Mutations in a minibinder against a bacterial PqqD family protein

Target, a bacterial PqqD family protein: MRILKLSDNVSLKQYQEKYMLFDNLNGNIYKLNRLSYEILLLCDGKSTDEDIINNIINNFAVSTEKAAKDFDDIINTLLDKHYVLNII

Starting minibinder: MEDFEEELKKFAESIKKAMPQPENNAMTKYTSPSLAKLLKLIRKAVKKEAKGMSEPEAEALKRKYMDRFMEIVFRAFVKVIAENEAKRKNQ

Co-folded model of the target and the binder:
Amino acid sequence: MRILKLSDNVSLKQYQEKYMLFDNLNGNIYKLNRLSYEILLLCDGKSTDEDIINNIINNFAVSTEKAAKDFDDIINTLLDKHYVLNII
Amino acid sequence: MEDFEEELKKFAESIKKAMPQPENNAMTKYTSPSLAKLLKLIRKAVKKEAKGMSEPEAEALKRKYMDRFMEIVFRAFVKVIAENEAKRKNQ
């Protein structure tokens, strides 16, 4: 079980139908799909993996399989880059 | 400021030509040497203006400059991406 928090060194931005993660330390810019943007908004330092996945399933028209896959894709990558933190 | 505006124009051109680098199914990295230069310019301006400030004041100034920087960069990025998508639809 993980409790996920977005690092203070990155910023999420949304404008029109575009979603972005910006690395404030290194100046890297990443385009996100909408679902990944929404997943990262839920990384609030209070929610577990399960909490976030359940929220996505309940609030978006996506299958459990797609929600879990998109969650794994974005979260594992960002943990590896230290843009998302496990605070336990 | 003319250095910042000139480098911002170079950033937009570099993103226009950039080869998107998928990290996974959910996110794509865009690489630009101009983005690193823009970040250096902002840090330099903050450092100069923050001379003599307390640590909390300097941190607040840094956050203000970074917020403005991100807004400007984000608007340039969105414009370029929208133009690229329109170009693909017209092919």

All structures and binding effects described here were computed, and none were measured.

The first candidate was M27->F. The binder's M27, on its second strand, lay against target Y30, I74 and L78. Under this mutation, predicted affinity moved sharply downward. The complex could no longer be modelled with confidence, so the new contacts are unknown. A rigid ring may not fit where a flexible methionine did.

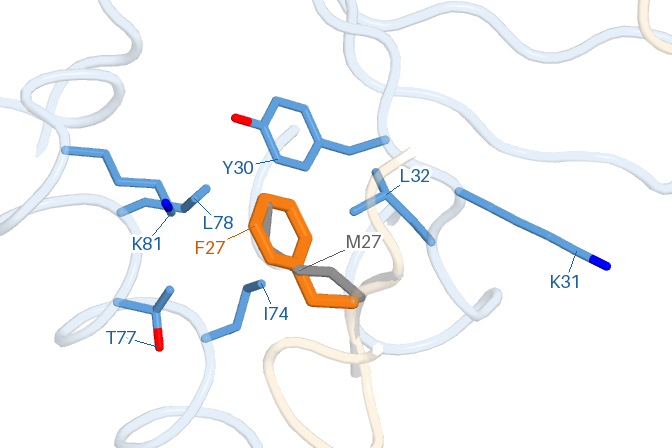
M27->F near target Y30, I74 and L78, with the old side chain in gray, the new one in orange and target residues in blue. Here and below, any dashes link polar atoms that lie close in one sampled model; the text goes by what most predictions agree on, which may be fewer bonds.

E85->D shortened an acid on the binder's third helix that formed a salt bridge with target K18. In predicted binding, the candidate roughly matched the reference, which remained the starting design. The aspartate reached both K18 and K31 of the target, suggesting that either acid can serve here.

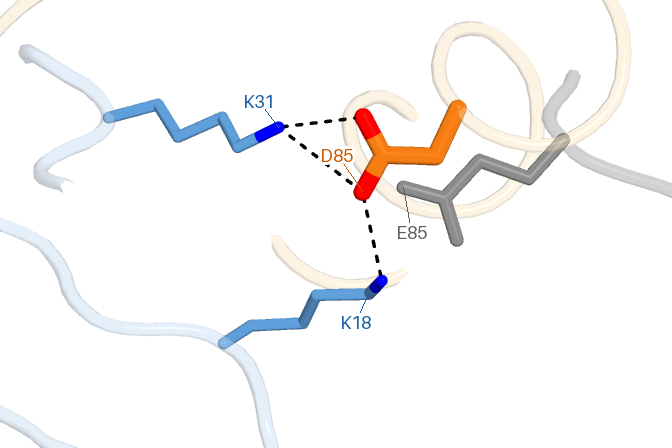
E85->D with target K18 and K31.

On the binder's second strand, K29 rested against target N28 and Y30. With K29->H introduced, computed affinity fell. Histidine kept both neighbors and added a hydrogen bond to N28, so the contacts do not explain the decline.

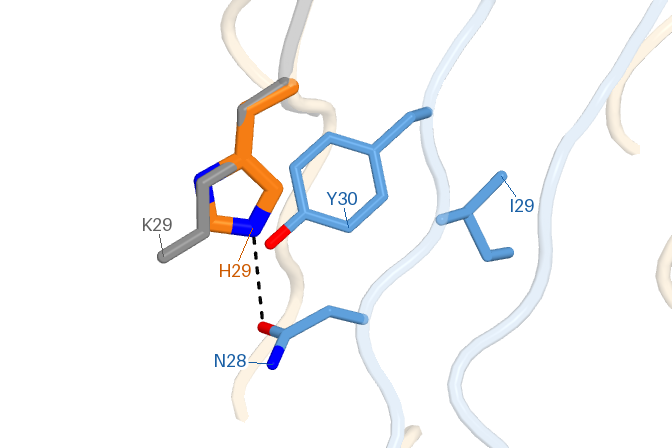
K29->H with target N28, I29 and Y30.

K29->Q put a neutral amide in place of the same lysine, beside target N28 and Y30. This variant was predicted to be a weaker binder than the reference. Glutamine also hydrogen-bonded to N28 and stayed against Y30, but that bond evidently did not make up for losing the lysine.

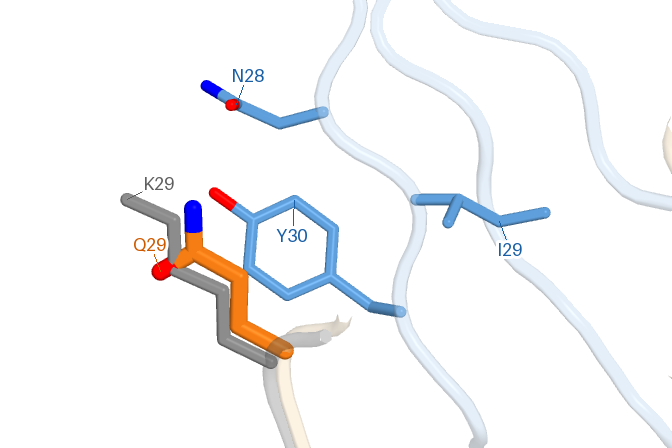
K29->Q beside target N28, I29 and Y30.

K29->M offered target N28 and Y30 an unbranched, nonpolar side chain instead. Modelled binding worsened. Methionine touched the same residues as lysine had. All three replacements lacked a dependable positive charge, so that charge may matter, although K29 made no salt bridge with the target.

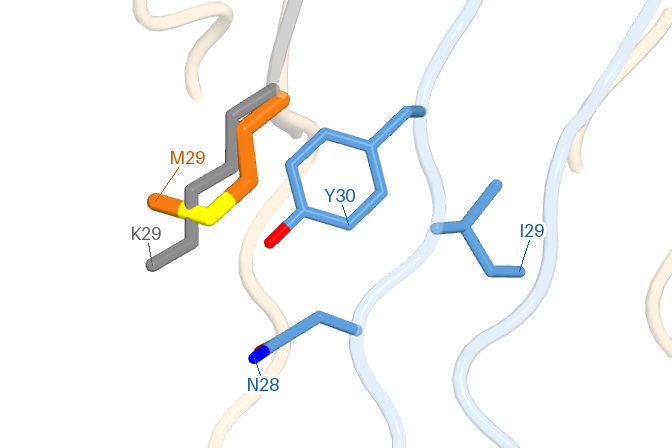
M70 is not shown here.

Binder M70, on the third helix, contacted target S11 and F22. Under M70->V, predicted affinity moved upward, and this candidate became the reference. Valine kept those contacts and also met target K13, while the binder's neighboring E71 gained a salt bridge to that lysine. The compact side chain probably let the helix settle better against the target's strands.

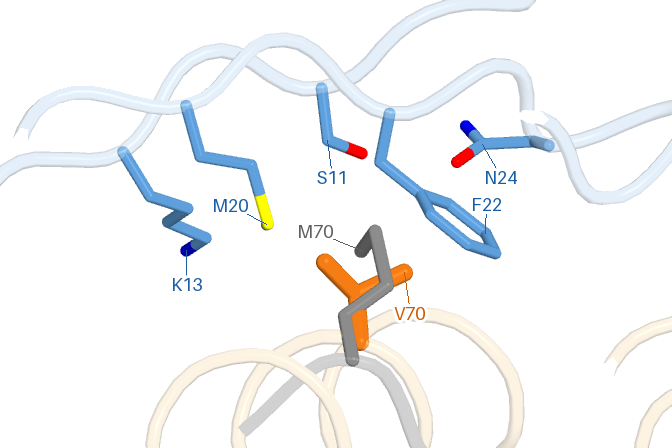
M70->V with target S11, K13 and F22.

R43->K changed a residue on the binder's second helix that hydrogen-bonded to the backbone of target L25. The candidate was computed to be about level with the reference, and the arginine was kept. Lysine lost the bond and only grazed L25, which suggests that this interaction contributed little.

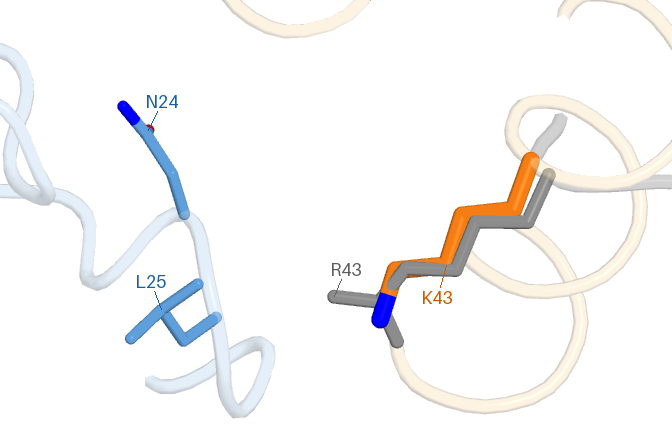
R43->K near target N24 and L25.

The binder's A26, in the loop between its strands, made a backbone-to-backbone hydrogen bond with target N33 and touched I74. With A26->Q introduced, predicted affinity held about steady. Glutamine retained both and added hydrogen bonds to target S36 and the backbone of D70 and I74. However, binder N24 lost its bond to the backbone of target D73, so gains and losses may have cancelled.

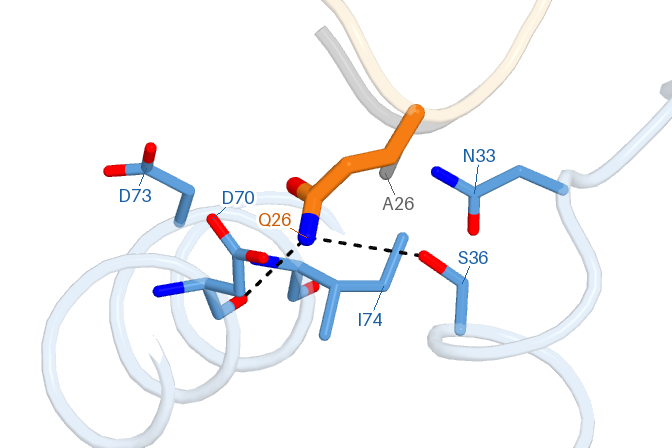
A26->Q with target N33, S36, D70 and I74.

Y30->K replaced the binder's own Y30, just past the second strand, which paired its backbone with target I29 and laid its side chain against K31. The variant was predicted to bind far more weakly than the reference. The backbone bond survived, but the side chain now met I29 instead of K31. Further off, binder E23 lost target Y30 and K81, and binder N24 lost its backbone partner at D73. Swapping a ring for a positive charge near target K31 plausibly unsettled this whole stretch.

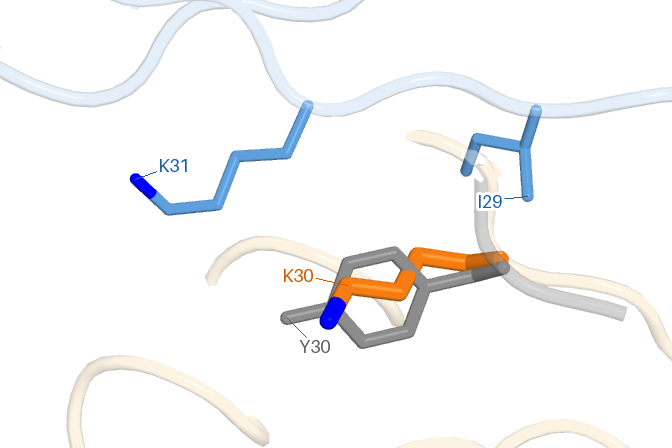
Binder Y30->K with target I29 and K31.

L35, on the binder's second helix, sat against target F22, G27 and I29. For L35->I, modelled binding was essentially unchanged, and leucine stayed. Isoleucine covered the same residues, and binder F11 came into contact with target I29. This hydrophobic patch seemed indifferent to where the side chain branched.

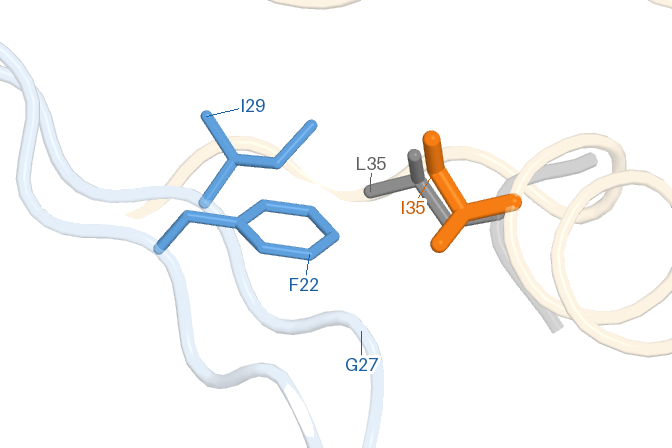
L35->I with target F22, G27 and I29.

F77->Y added a hydroxyl to a ring on the binder's third helix that contacted target I29 and K31. Under this mutation, predicted affinity moved downward. Tyrosine kept I29 but traded K31 for M20, and binder R75 lost touch with target Y15. The hydroxyl found no hydrogen bond on the target, so it may have been costly to place in these largely nonpolar surroundings.

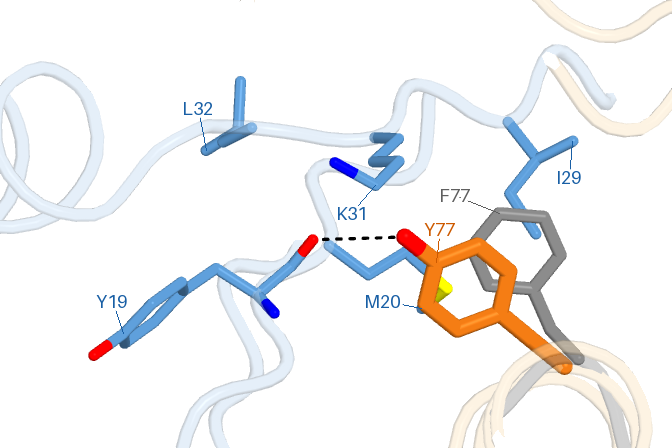
F77->Y with target M20, I29 and K31.

A26->E returned to the loop alanine that bonded to the backbone of target N33 and touched I74. This candidate fell far short of the reference in predicted binding. The N33 bond remained, but the I74 contact was gone and the carboxylate lay close to target D70 and D73. Binder N24 again lost its bond to D73. Since the similarly sized glutamine had been tolerated, charge repulsion is the likely cause.

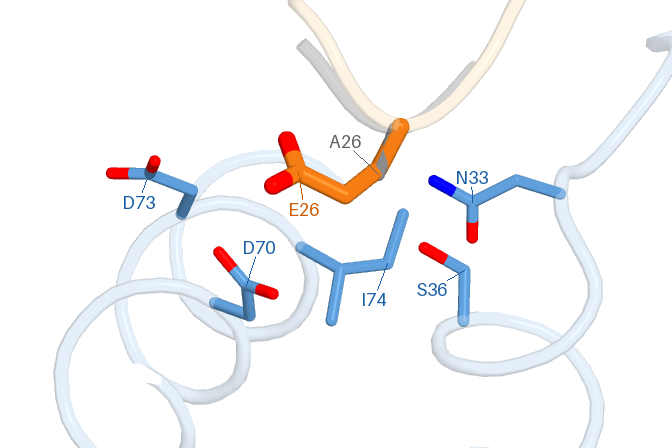
A26->E with target N33, D70, D73 and I74.

Next door in that loop, binder N25 only brushed target N33, K69 and D73. With N25->T introduced, computed affinity stayed about the same, and the mutation was not carried forward. Threonine hydrogen-bonded to D73, and binder E23 drew against target K81. A polar bond at the margin of the interface may gain little over one made to water.

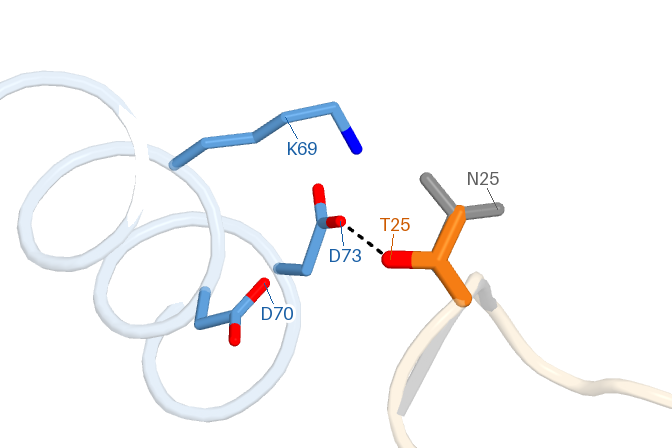
N25->T near target K69, D70 and D73.

L35->D placed an acid where the binder's leucine had covered target F22, G27 and I29. The variant was a much weaker binder than the reference in the prediction. Aspartate kept only G27, while on the third helix E71 lost its salt bridge to target K13 and R75 parted from target Y15. Together with the isoleucine result, this suggests that the patch needs nonpolar cover.

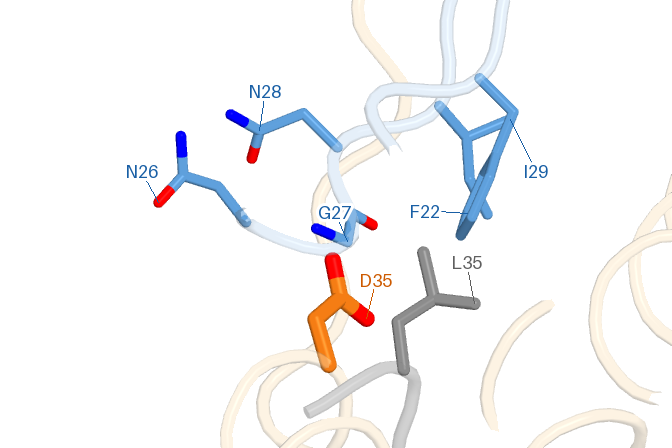
L35->D with target F22, G27 and I29.

E23, on the binder's first strand, leaned on target Y30 and formed a salt bridge with K81. For E23->Y, predicted binding worsened. Tyrosine touched both residues and hydrogen-bonded to K81, while binder V78 lost contact with target Y15. A neutral hydrogen bond was probably a poor substitute for the charge pair.

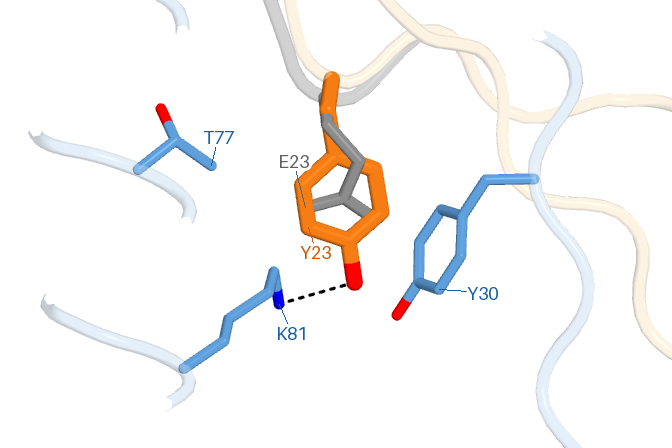
E23->Y with target Y30, T77 and K81.

A26->G removed the methyl group from the binder residue that touched target I74 and paired with the backbone of N33. Under this mutation, modelled affinity moved upward, and the candidate, which also carried M70->V, became the reference. Glycine kept the N33 bond and made another from its backbone to target S36. Binder N24 took over contact with I74, and binder E23 and F77 closed on target K81 and M20, respectively, though binder V78 left Y15. As glutamine had fitted here, the benefit more likely came from backbone freedom than from relief of crowding.

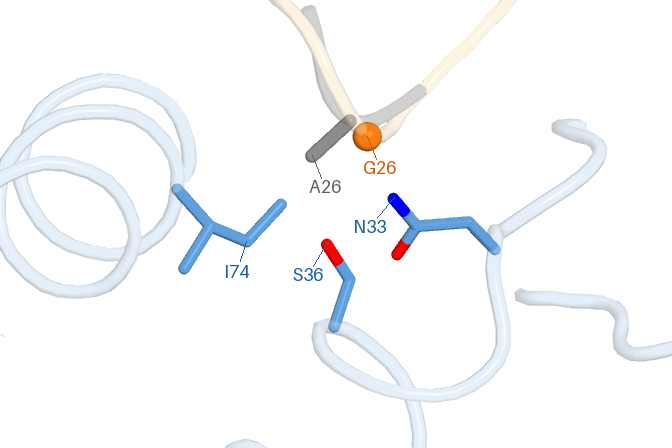
A26->G with target N33, S36 and I74.

M66->T shortened a side chain on the binder's third helix that rested on target N24. In predicted binding, the candidate badly underperformed the reference. Threonine still touched that asparagine, and binder L39 and V70 now did too. Across the interface, binder E23 lost its packing with target Y30 and K81, as did binder N24 with D73. The local contacts do not explain so large a drop, but a short, branched residue may have disturbed the helix and shifted the binder.

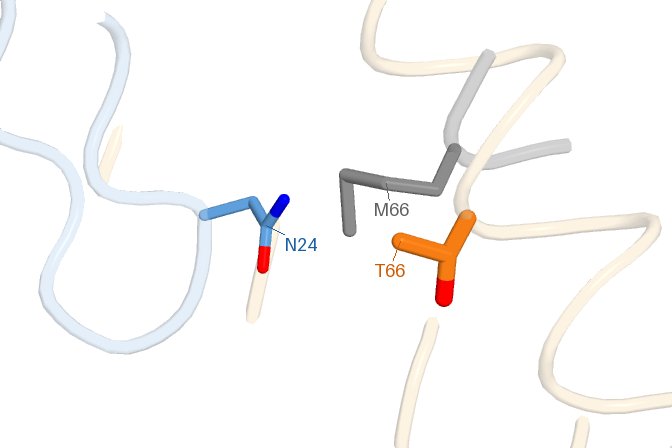
M66->T with target N24.

The binder's F74, on the same helix, spread across target K13, Q14, Y15 and M20. With F74->Q introduced, predicted affinity fell steeply. Glutamine still reached K13, Y15 and M20 and hydrogen-bonded to the backbone of Q14, but binder E23 and N24 lost the same packing as under M66->T. An amide presumably could not replace the broad nonpolar face of the ring.

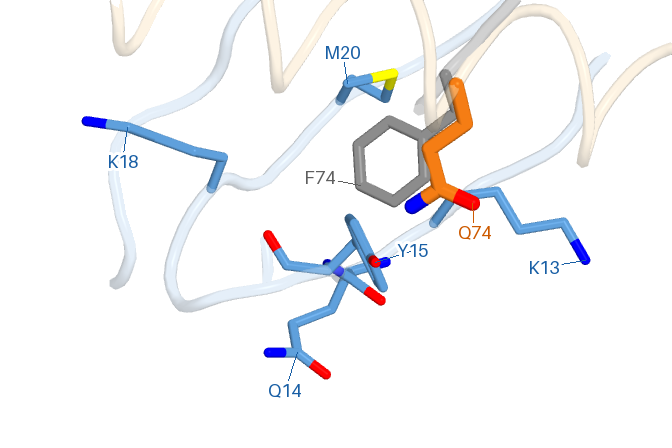
F74->Q with target K13, Q14, Y15 and M20.

The best design overall carried M70->V and A26->G. It was predicted to bind far better than the starting minibinder, with a confidently modelled interface.

Final minibinder: MEDFEEELKKFAESIKKAMPQPENNGMTKYTSPSLAKLLKLIRKAVKKEAKGMSEPEAEALKRKYMDRFVEIVFRAFVKVIAENEAKRKNQ

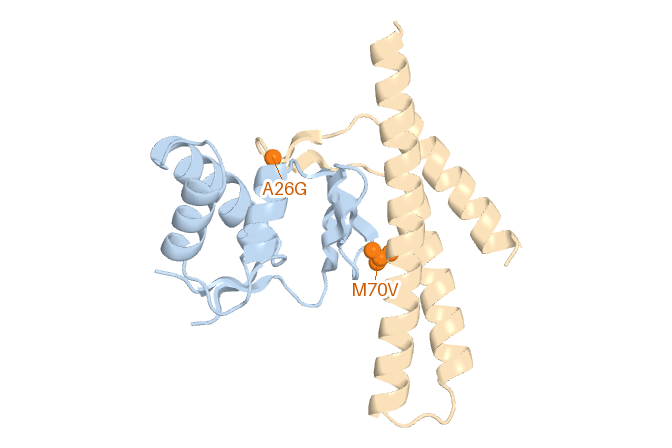
The whole final complex, with the target in pale blue, the binder in pale orange and the side chains that differ from the start as orange spheres.

For this target, the predictions favor a binder that combines backbone pairing with nonpolar cover. Binder G26, T28 and Y30 hydrogen-bonded through their backbones to target N33, K31 and I29, while M27 fitted among target Y30, L32, I74, L78 and K81. Around that strand, the models preferred glycine at binder position 26, methionine at 27, lysine at 29 and tyrosine at 30. On the binder's helices, they favored leucine or isoleucine at 35 and compact valine at 70, both over target F22, along with methionine at 66 and phenylalanine at 74 and 77. Acids suited the target's lysines, with binder E23 facing K81, E71 facing K13, and either acid at 85 facing K18 and K31. Binder positions 25 and 43 tolerated the modest changes tried.

The predictions argue against an acid near target D70 and D73, a ring at binder position 27, threonine at 66, lysine at 30, and polar groups at 35, 74 or 77. They also give little reason to chase side-chain hydrogen bonds, since new ones at binder positions 23, 25, 26, 29 and 74 never came with better computed binding.